Scientist: The target is a DUF2442 domain-containing protein from Actinomycetota.

Target sequence: MTDLHPIVDVVAVRVLSRYIIEVTFADDEVKVIDLEPVLWGEAFAPLVADYELFKAVRVDPDAGTIVWPNGADISPRMLHEKGRPAVPHRHHSTT

Starting minibinder: MSEEEFENKSYKQMFQMIAKEYGVSYSEVLRTIYEVYLENGGKELSFDELRKRLIEKIIKKLQ

Co-folded model of the target and the binder:
Amino acid sequence: MTDLHPIVDVVAVRVLSRYIIEVTFADDEVKVIDLEPVLWGEAFAPLVADYELFKAVRVDPDAGTIVWPNGADISPRMLHEKGRPAVPHRHHSTT
Amino acid sequence: MSEEEFENKSYKQMFQMIAKEYGVSYSEVLRTIYEVYLENGGKELSFDELRKRLIEKIIKKLQ
């Protein structure tokens, strides 16, 4: 494992629809992500069973990613890799 | 899958069926969800309203 890693901190999250979220990264990139494929296993089962719990997601600024009240979280790299740009080429030329 | 069955299925299946029916990528459906959300004042829509607005907007994009 190398020390090289991208800066992909999440700074904002919004729930758009059942399991679809918007995430904003520290570089102002905005991505839309379908989380349904990753909501499996015992850690994430409560989020599928209780949509109000899913909607309670918040950014944890210490972790640089999203967290749910039950302690479940998703890595910021996964959110960046799975997310799709909300606006094509939006962040490429913006400073 | 019947329309009734589609309406009783998960949100995921609804999004996938829209992508298939209109020949757009799943990523395009996701971007369209984002656009509809913003047009709705940043508020989540009901299942039926979201489906209707997604279809309307996707058709418009294809014109």

Colleague: All structures and outcomes here are predicted, and none is measured.

Scientist: What does Y26F do in the first round?

Colleague: The modelled interaction gets weaker. The binder's Tyr26, in helix 2, rests against the target's Asp34 and hydrogen-bonds to it. Phenylalanine lacks the hydroxyl for that bond, which may be why the variant has no reliable placement.

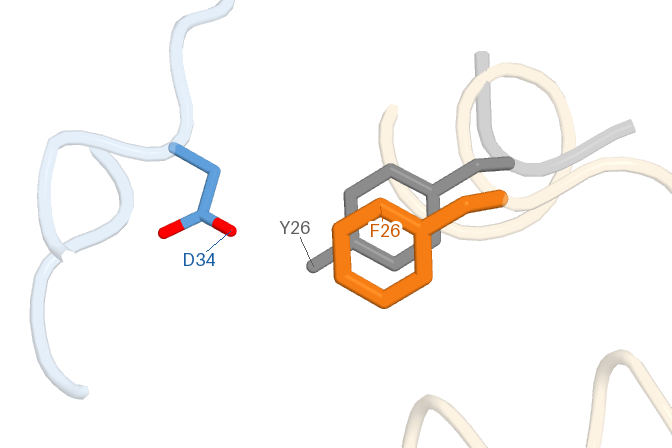
Y26F beside target Asp34, with the old side chain gray, the new one orange and target residues blue. Dashes in these pictures mark polar contacts in a single prediction; only those that persist from model to model count as bonds in the text.

Scientist: And Y26K/E44Y?

Colleague: The predicted effect is strongly negative. Besides Tyr26, this replaces the binder's loop residue Glu44, which contacts the target's Ser17 and hydrogen-bonds to its Tyr51. The new pose is uncertain, and neither mutation can be blamed alone.

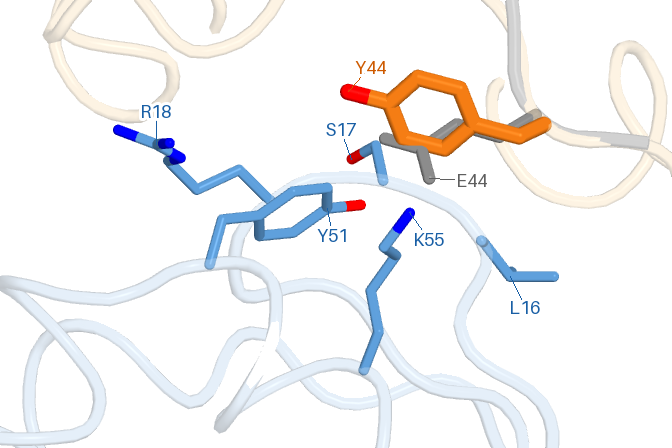
E44Y with target Ser17 and Tyr51.

Scientist: What about Y34I?

Colleague: The calculation heavily disfavors it. The binder's Tyr34, in helix 2, lies against the target's Leu16, Val32 and Ala86 and hydrogen-bonds to Glu22. No dependable pose emerges, plausibly because isoleucine is shorter and cannot make that bond.

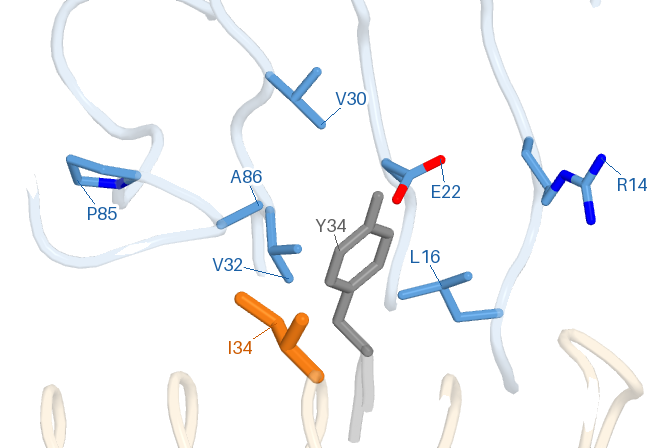
Y34I with target Leu16, Glu22, Val32 and Ala86.

Scientist: How does E44N fare?

Colleague: The score is essentially unchanged, so the parent stays. Asn44 only grazes the target's Val15, Leu16, Ser17 and Tyr51. The hydrogen bonds to Tyr51 and, elsewhere, to Glu22 both disappear, so neither seems indispensable by itself.

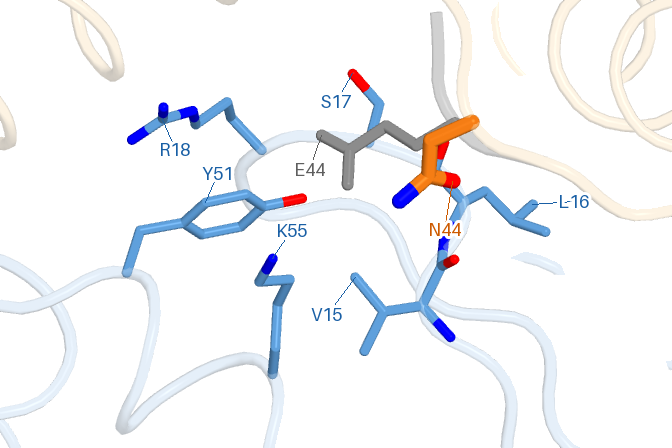
E44N with target Val15, Leu16, Ser17 and Tyr51.

Scientist: What happens with Y34N?

Colleague: It is inferior by the score, and its placement is unclear. Asparagine can hydrogen-bond, but is probably too short to cover the target's Leu16 and Val32 while reaching Glu22, as tyrosine does.

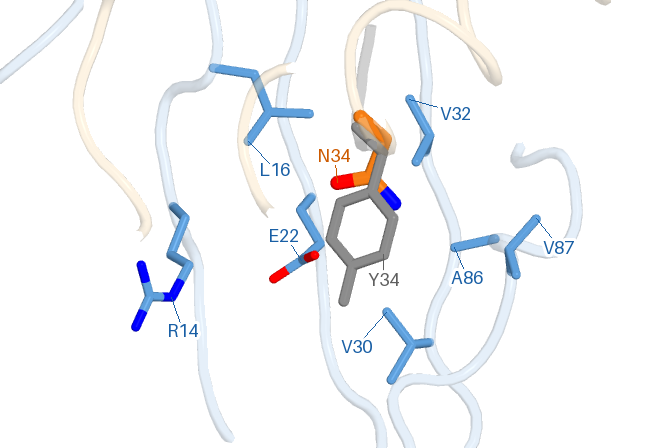
Y34N with target Leu16, Glu22 and Val32.

Scientist: And R31F/T32I, in helix 2?

Colleague: The calculation disfavors the pair. The binder's Arg31 lies along the target's loop at Pro85, Ala86 and Pro88, while Thr32 has no lasting contact. With no trustworthy pose for the variant, the cause remains open.

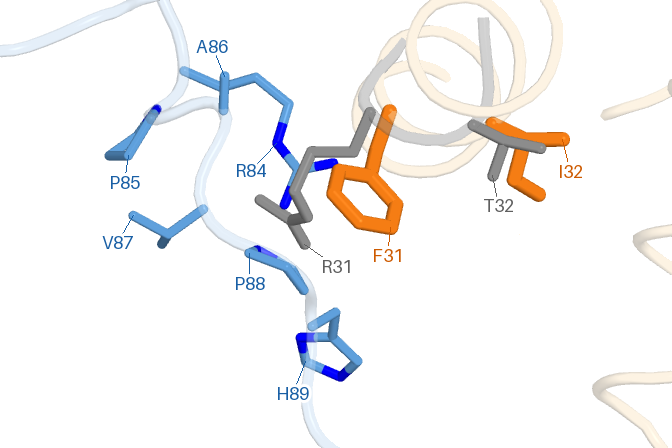
R31F/T32I near target Pro85, Ala86 and Pro88.

Scientist: What does L30R do?

Colleague: The modelled interaction gets much weaker, with no settled pose. The binder's Leu30, in helix 2, nestles against the target's Ile20, Val32 and Asp34. Arginine might pair with the aspartate, but likely suits the two hydrophobic neighbors poorly.

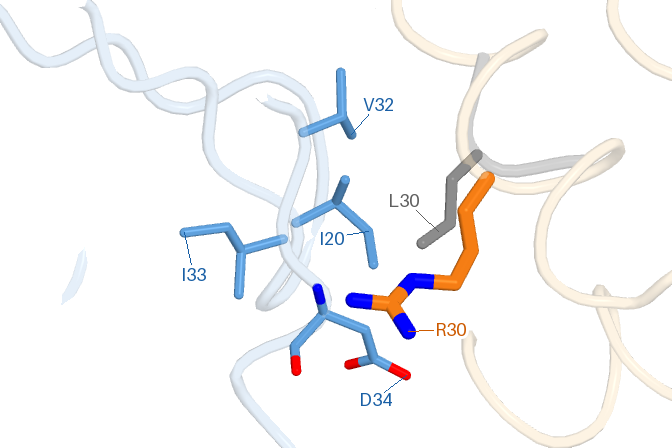
L30R laid onto the parent's pose, with target Ile20, Val32 and Asp34.

Scientist: What about F15K, in helix 1?

Colleague: It is far inferior by the score. The binder's Phe15 also covers the target's Ile20. The variant cannot be placed reliably, but trading a hydrophobic ring for a charge presumably spoils that contact.

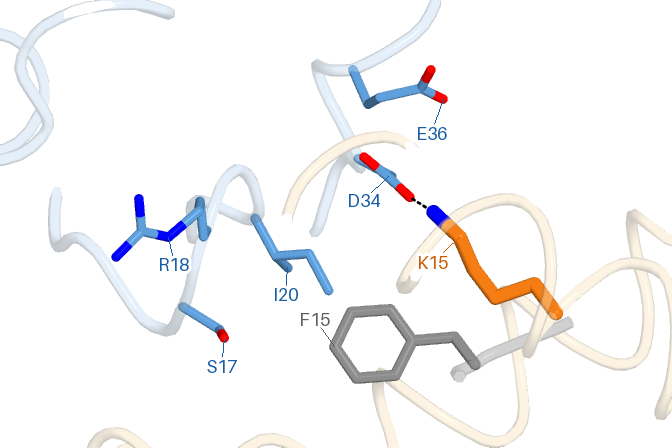
F15K near target Ile20.

Scientist: And L30R/I33F?

Colleague: The predicted effect is sharply negative, and the pose uncertain. The binder's Ile33 is another partner of the target's Ile20. Since L30R alone already costs heavily, this says little about phenylalanine at 33.

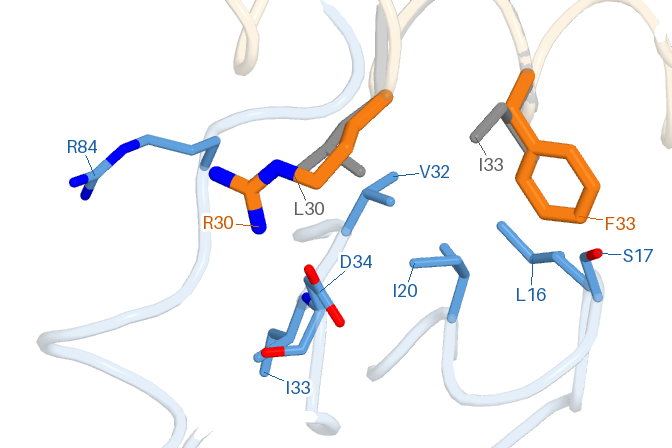
L30R/I33F laid onto the parent's pose, with target Ile20, Val32 and Asp34.

Scientist: How about L30M?

Colleague: The calculation strongly disfavors it and finds no convincing pose. Methionine is hydrophobic but unbranched and flexible. Taken with arginine, this suggests that leucine's shape matters against the target's Ile20 and Val32.

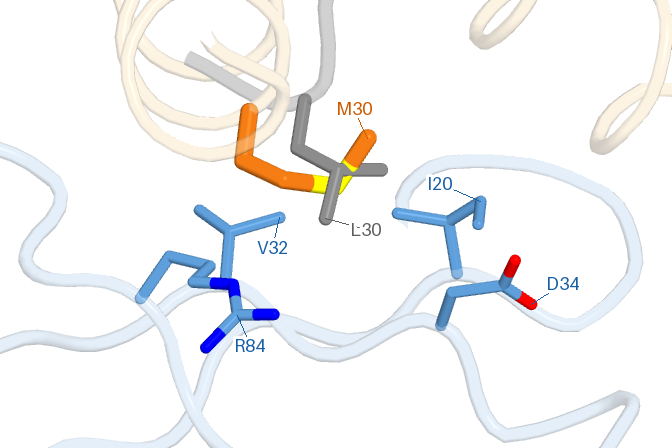
L30M with target Ile20, Val32 and Asp34.

Scientist: What comes of E44V?

Colleague: The modelled interaction gets weaker, and the placement is doubtful. Glu44's bond to the target's Tyr51 cannot be the whole explanation, since asparagine loses it harmlessly. This binder loop may prefer a polar residue to a branched hydrophobic one.

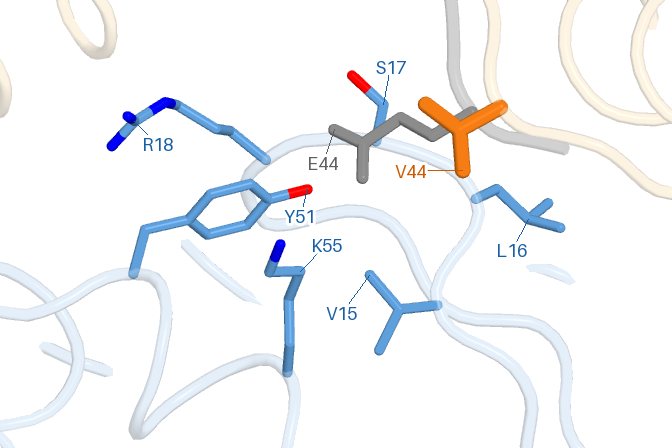
E44V with target Ser17 and Tyr51.

Scientist: And Y34R?

Colleague: It is far superior by the score and becomes the parent. The binder's Arg34 keeps tyrosine's contacts with the target's Leu16, Val32 and Ala86, and turns the hydrogen bond with Glu22 into a salt bridge. Reach and charge together seem to outweigh the nearby positive Arg14 of the target. The binder's Glu4 also gains contact with the target's Ala49.

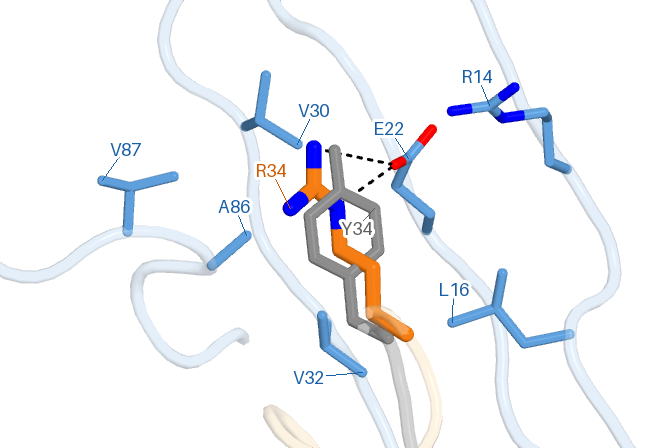
Y34R with target Arg14, Leu16, Glu22, Val32 and Ala86.

Scientist: What does E4L do to that parent?

Colleague: The predicted effect is negative. Glu4, in the binder's helix 1, forms a salt bridge with the target's Arg18 and touches Ala49, whereas leucine holds no steady contact. The binder's Asn8 also loses its packing against the target's Tyr19, so the charge may help anchor this helix.

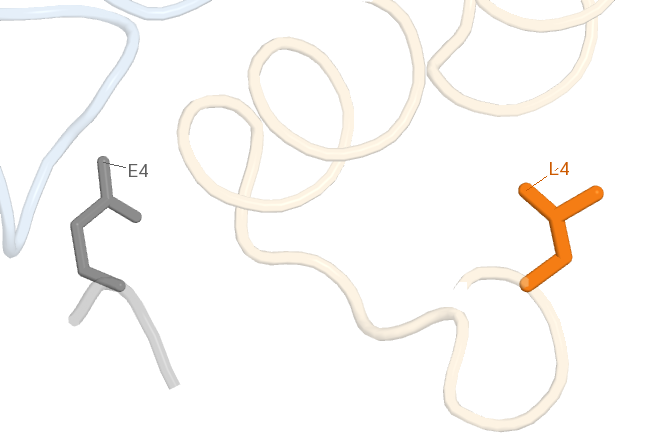
E4L with the old binder laid onto the new pose and no target residue close enough to draw.

Scientist: How does R31I/S46P fare?

Colleague: The calculation favors it, and both mutations carry forward. The binder's Ile31 keeps arginine's contact with the target's Ala86 but loses Pro88. Loop position 46 has no lasting target contact with either residue. Proline might stiffen that loop, but the contacts don't explain the gain, and neither mutation is isolated.

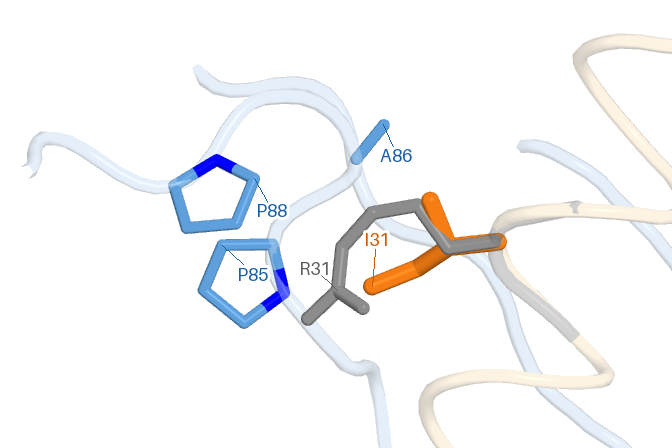
R31I with target Pro85, Ala86 and Pro88.

Scientist: And K12T, in helix 1?

Colleague: The predicted effect is neutral, so Lys12 stays. Its salt bridges with the target's Asp34 and Glu36 give way to hydrogen bonds from threonine. The binder's Tyr11 and Glu44 gain hydrogen bonds involving backbone atoms, while its Glu4 and Glu7 let go of the target's Arg18. Gains and losses appear to cancel.

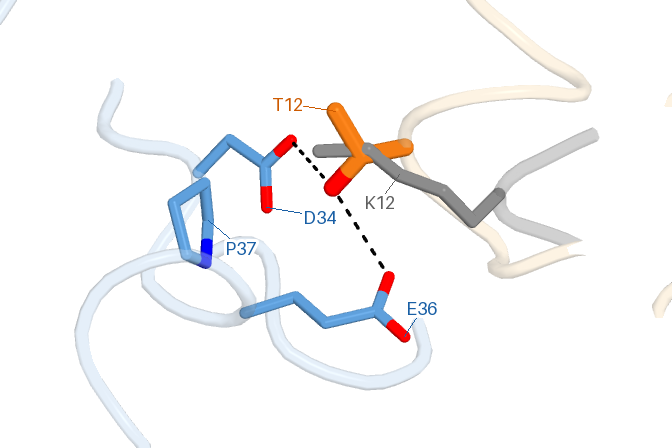
K12T with target Asp34 and Glu36.

Scientist: What about I33L/R34K?

Colleague: The modelled interaction gets far weaker, with no reliable pose. Leucine could fit the target's Ile20 differently, and lysine, though positive, lacks arginine's broad, flat tip for engaging Glu22. Either or both could be responsible.

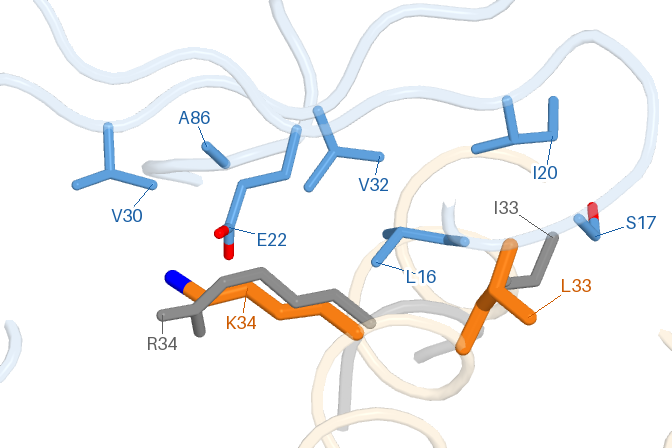
I33L/R34K with target Leu16, Ile20, Glu22 and Val32.

Scientist: And Y11S?

Colleague: It is much inferior by the score. The binder's Tyr11 leans on the target's Arg18, a contact the small serine cannot sustain. Contacts from the binder's Glu4, Glu7 and Asn8 go too, suggesting that the ring steadies this whole stretch of helix 1.

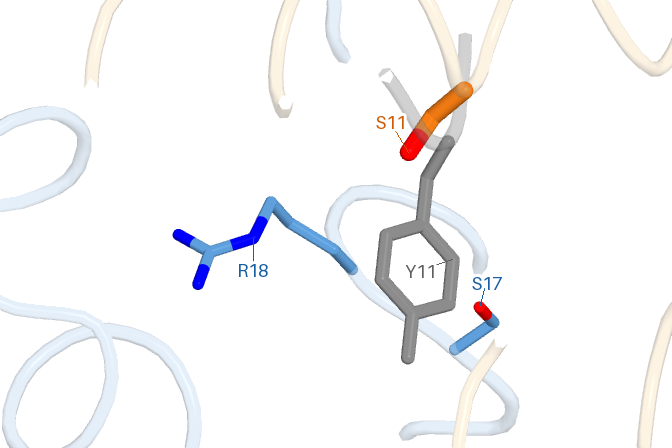
Y11S with target Ser17 and Arg18.

Scientist: What happens with Y26H?

Colleague: The modelled interaction gets stronger, making this the new parent. The binder's His26 keeps the hydrogen bond to the target's Asp34, which phenylalanine cannot form, though it loses tyrosine's packing. The binder's Lys12 gives up its salt bridge with Asp34 and settles against Glu36, and its Ile31 leaves Ala86. A compact polar ring seems to suit, but the contacts don't clearly show why it beats tyrosine.

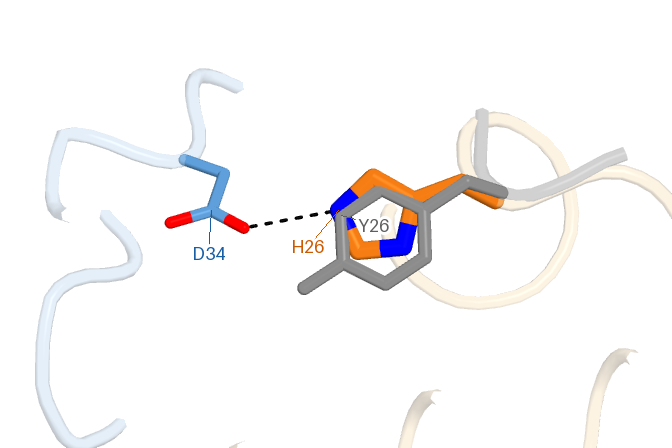
Y26H beside target Asp34.

Scientist: And N8Q?

Colleague: The calculation disfavors it. The binder's Asn8 hydrogen-bonds to the target's Arg18, Tyr19 and the backbone of Val48. The longer glutamine still touches Tyr19 and Val48 but bonds to Glu36 instead, apparently a poor exchange for that network.

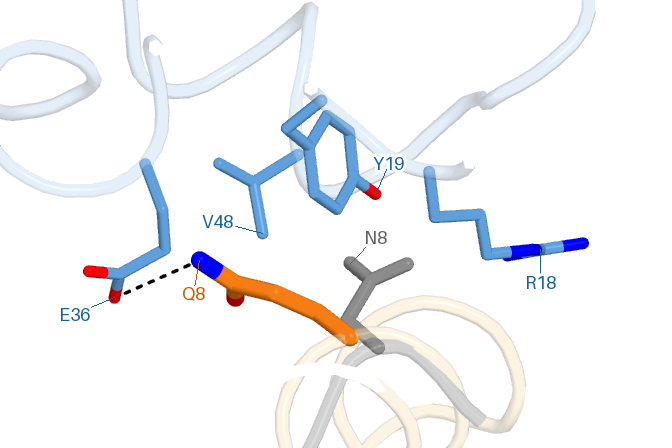
N8Q with target Arg18, Tyr19, Glu36 and Val48.

Scientist: Which design comes out best overall?

Colleague: The one carrying Y26H/R31I/Y34R/S46P. It is far superior to the start by the score, and its interface is predicted with confidence.

Final sequence: MSEEEFENKSYKQMFQMIAKEYGVSHSEVLITIREVYLENGGKELPFDELRKRLIEKIIKKLQ

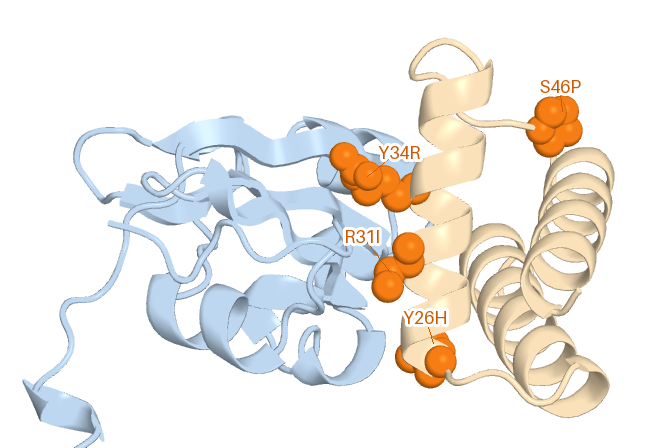
The whole final complex, with the target pale blue, the binder pale orange and side chains that differ from the start as orange spheres.

Scientist: So what does this target want from a binder?

Colleague: The predictions favor hydrophobic cover for the target's Ile20 and Val32, supplied by the binder's Phe15, Leu30 and Ile33. Charges at 15 or 30 are disfavored, as is even methionine at 30. At binder position 34, they favor arginine, long enough to cross the target's Leu16 and Val32 and pair with Glu22, over short side chains. At 26, they favor a ring that can hydrogen-bond to the target's Asp34, with histidine preferred.

Around the target's Arg18 and Tyr19, they favor the binder's acidic Glu4, short polar Asn8 and aromatic Tyr11, so avoid removing that charge, lengthening the amide or losing the ring. Binder positions 12 and 44 tolerate the small polar replacements tried, though valine at 44 is disfavored. Ile31 and Pro46 are supported only as a pair.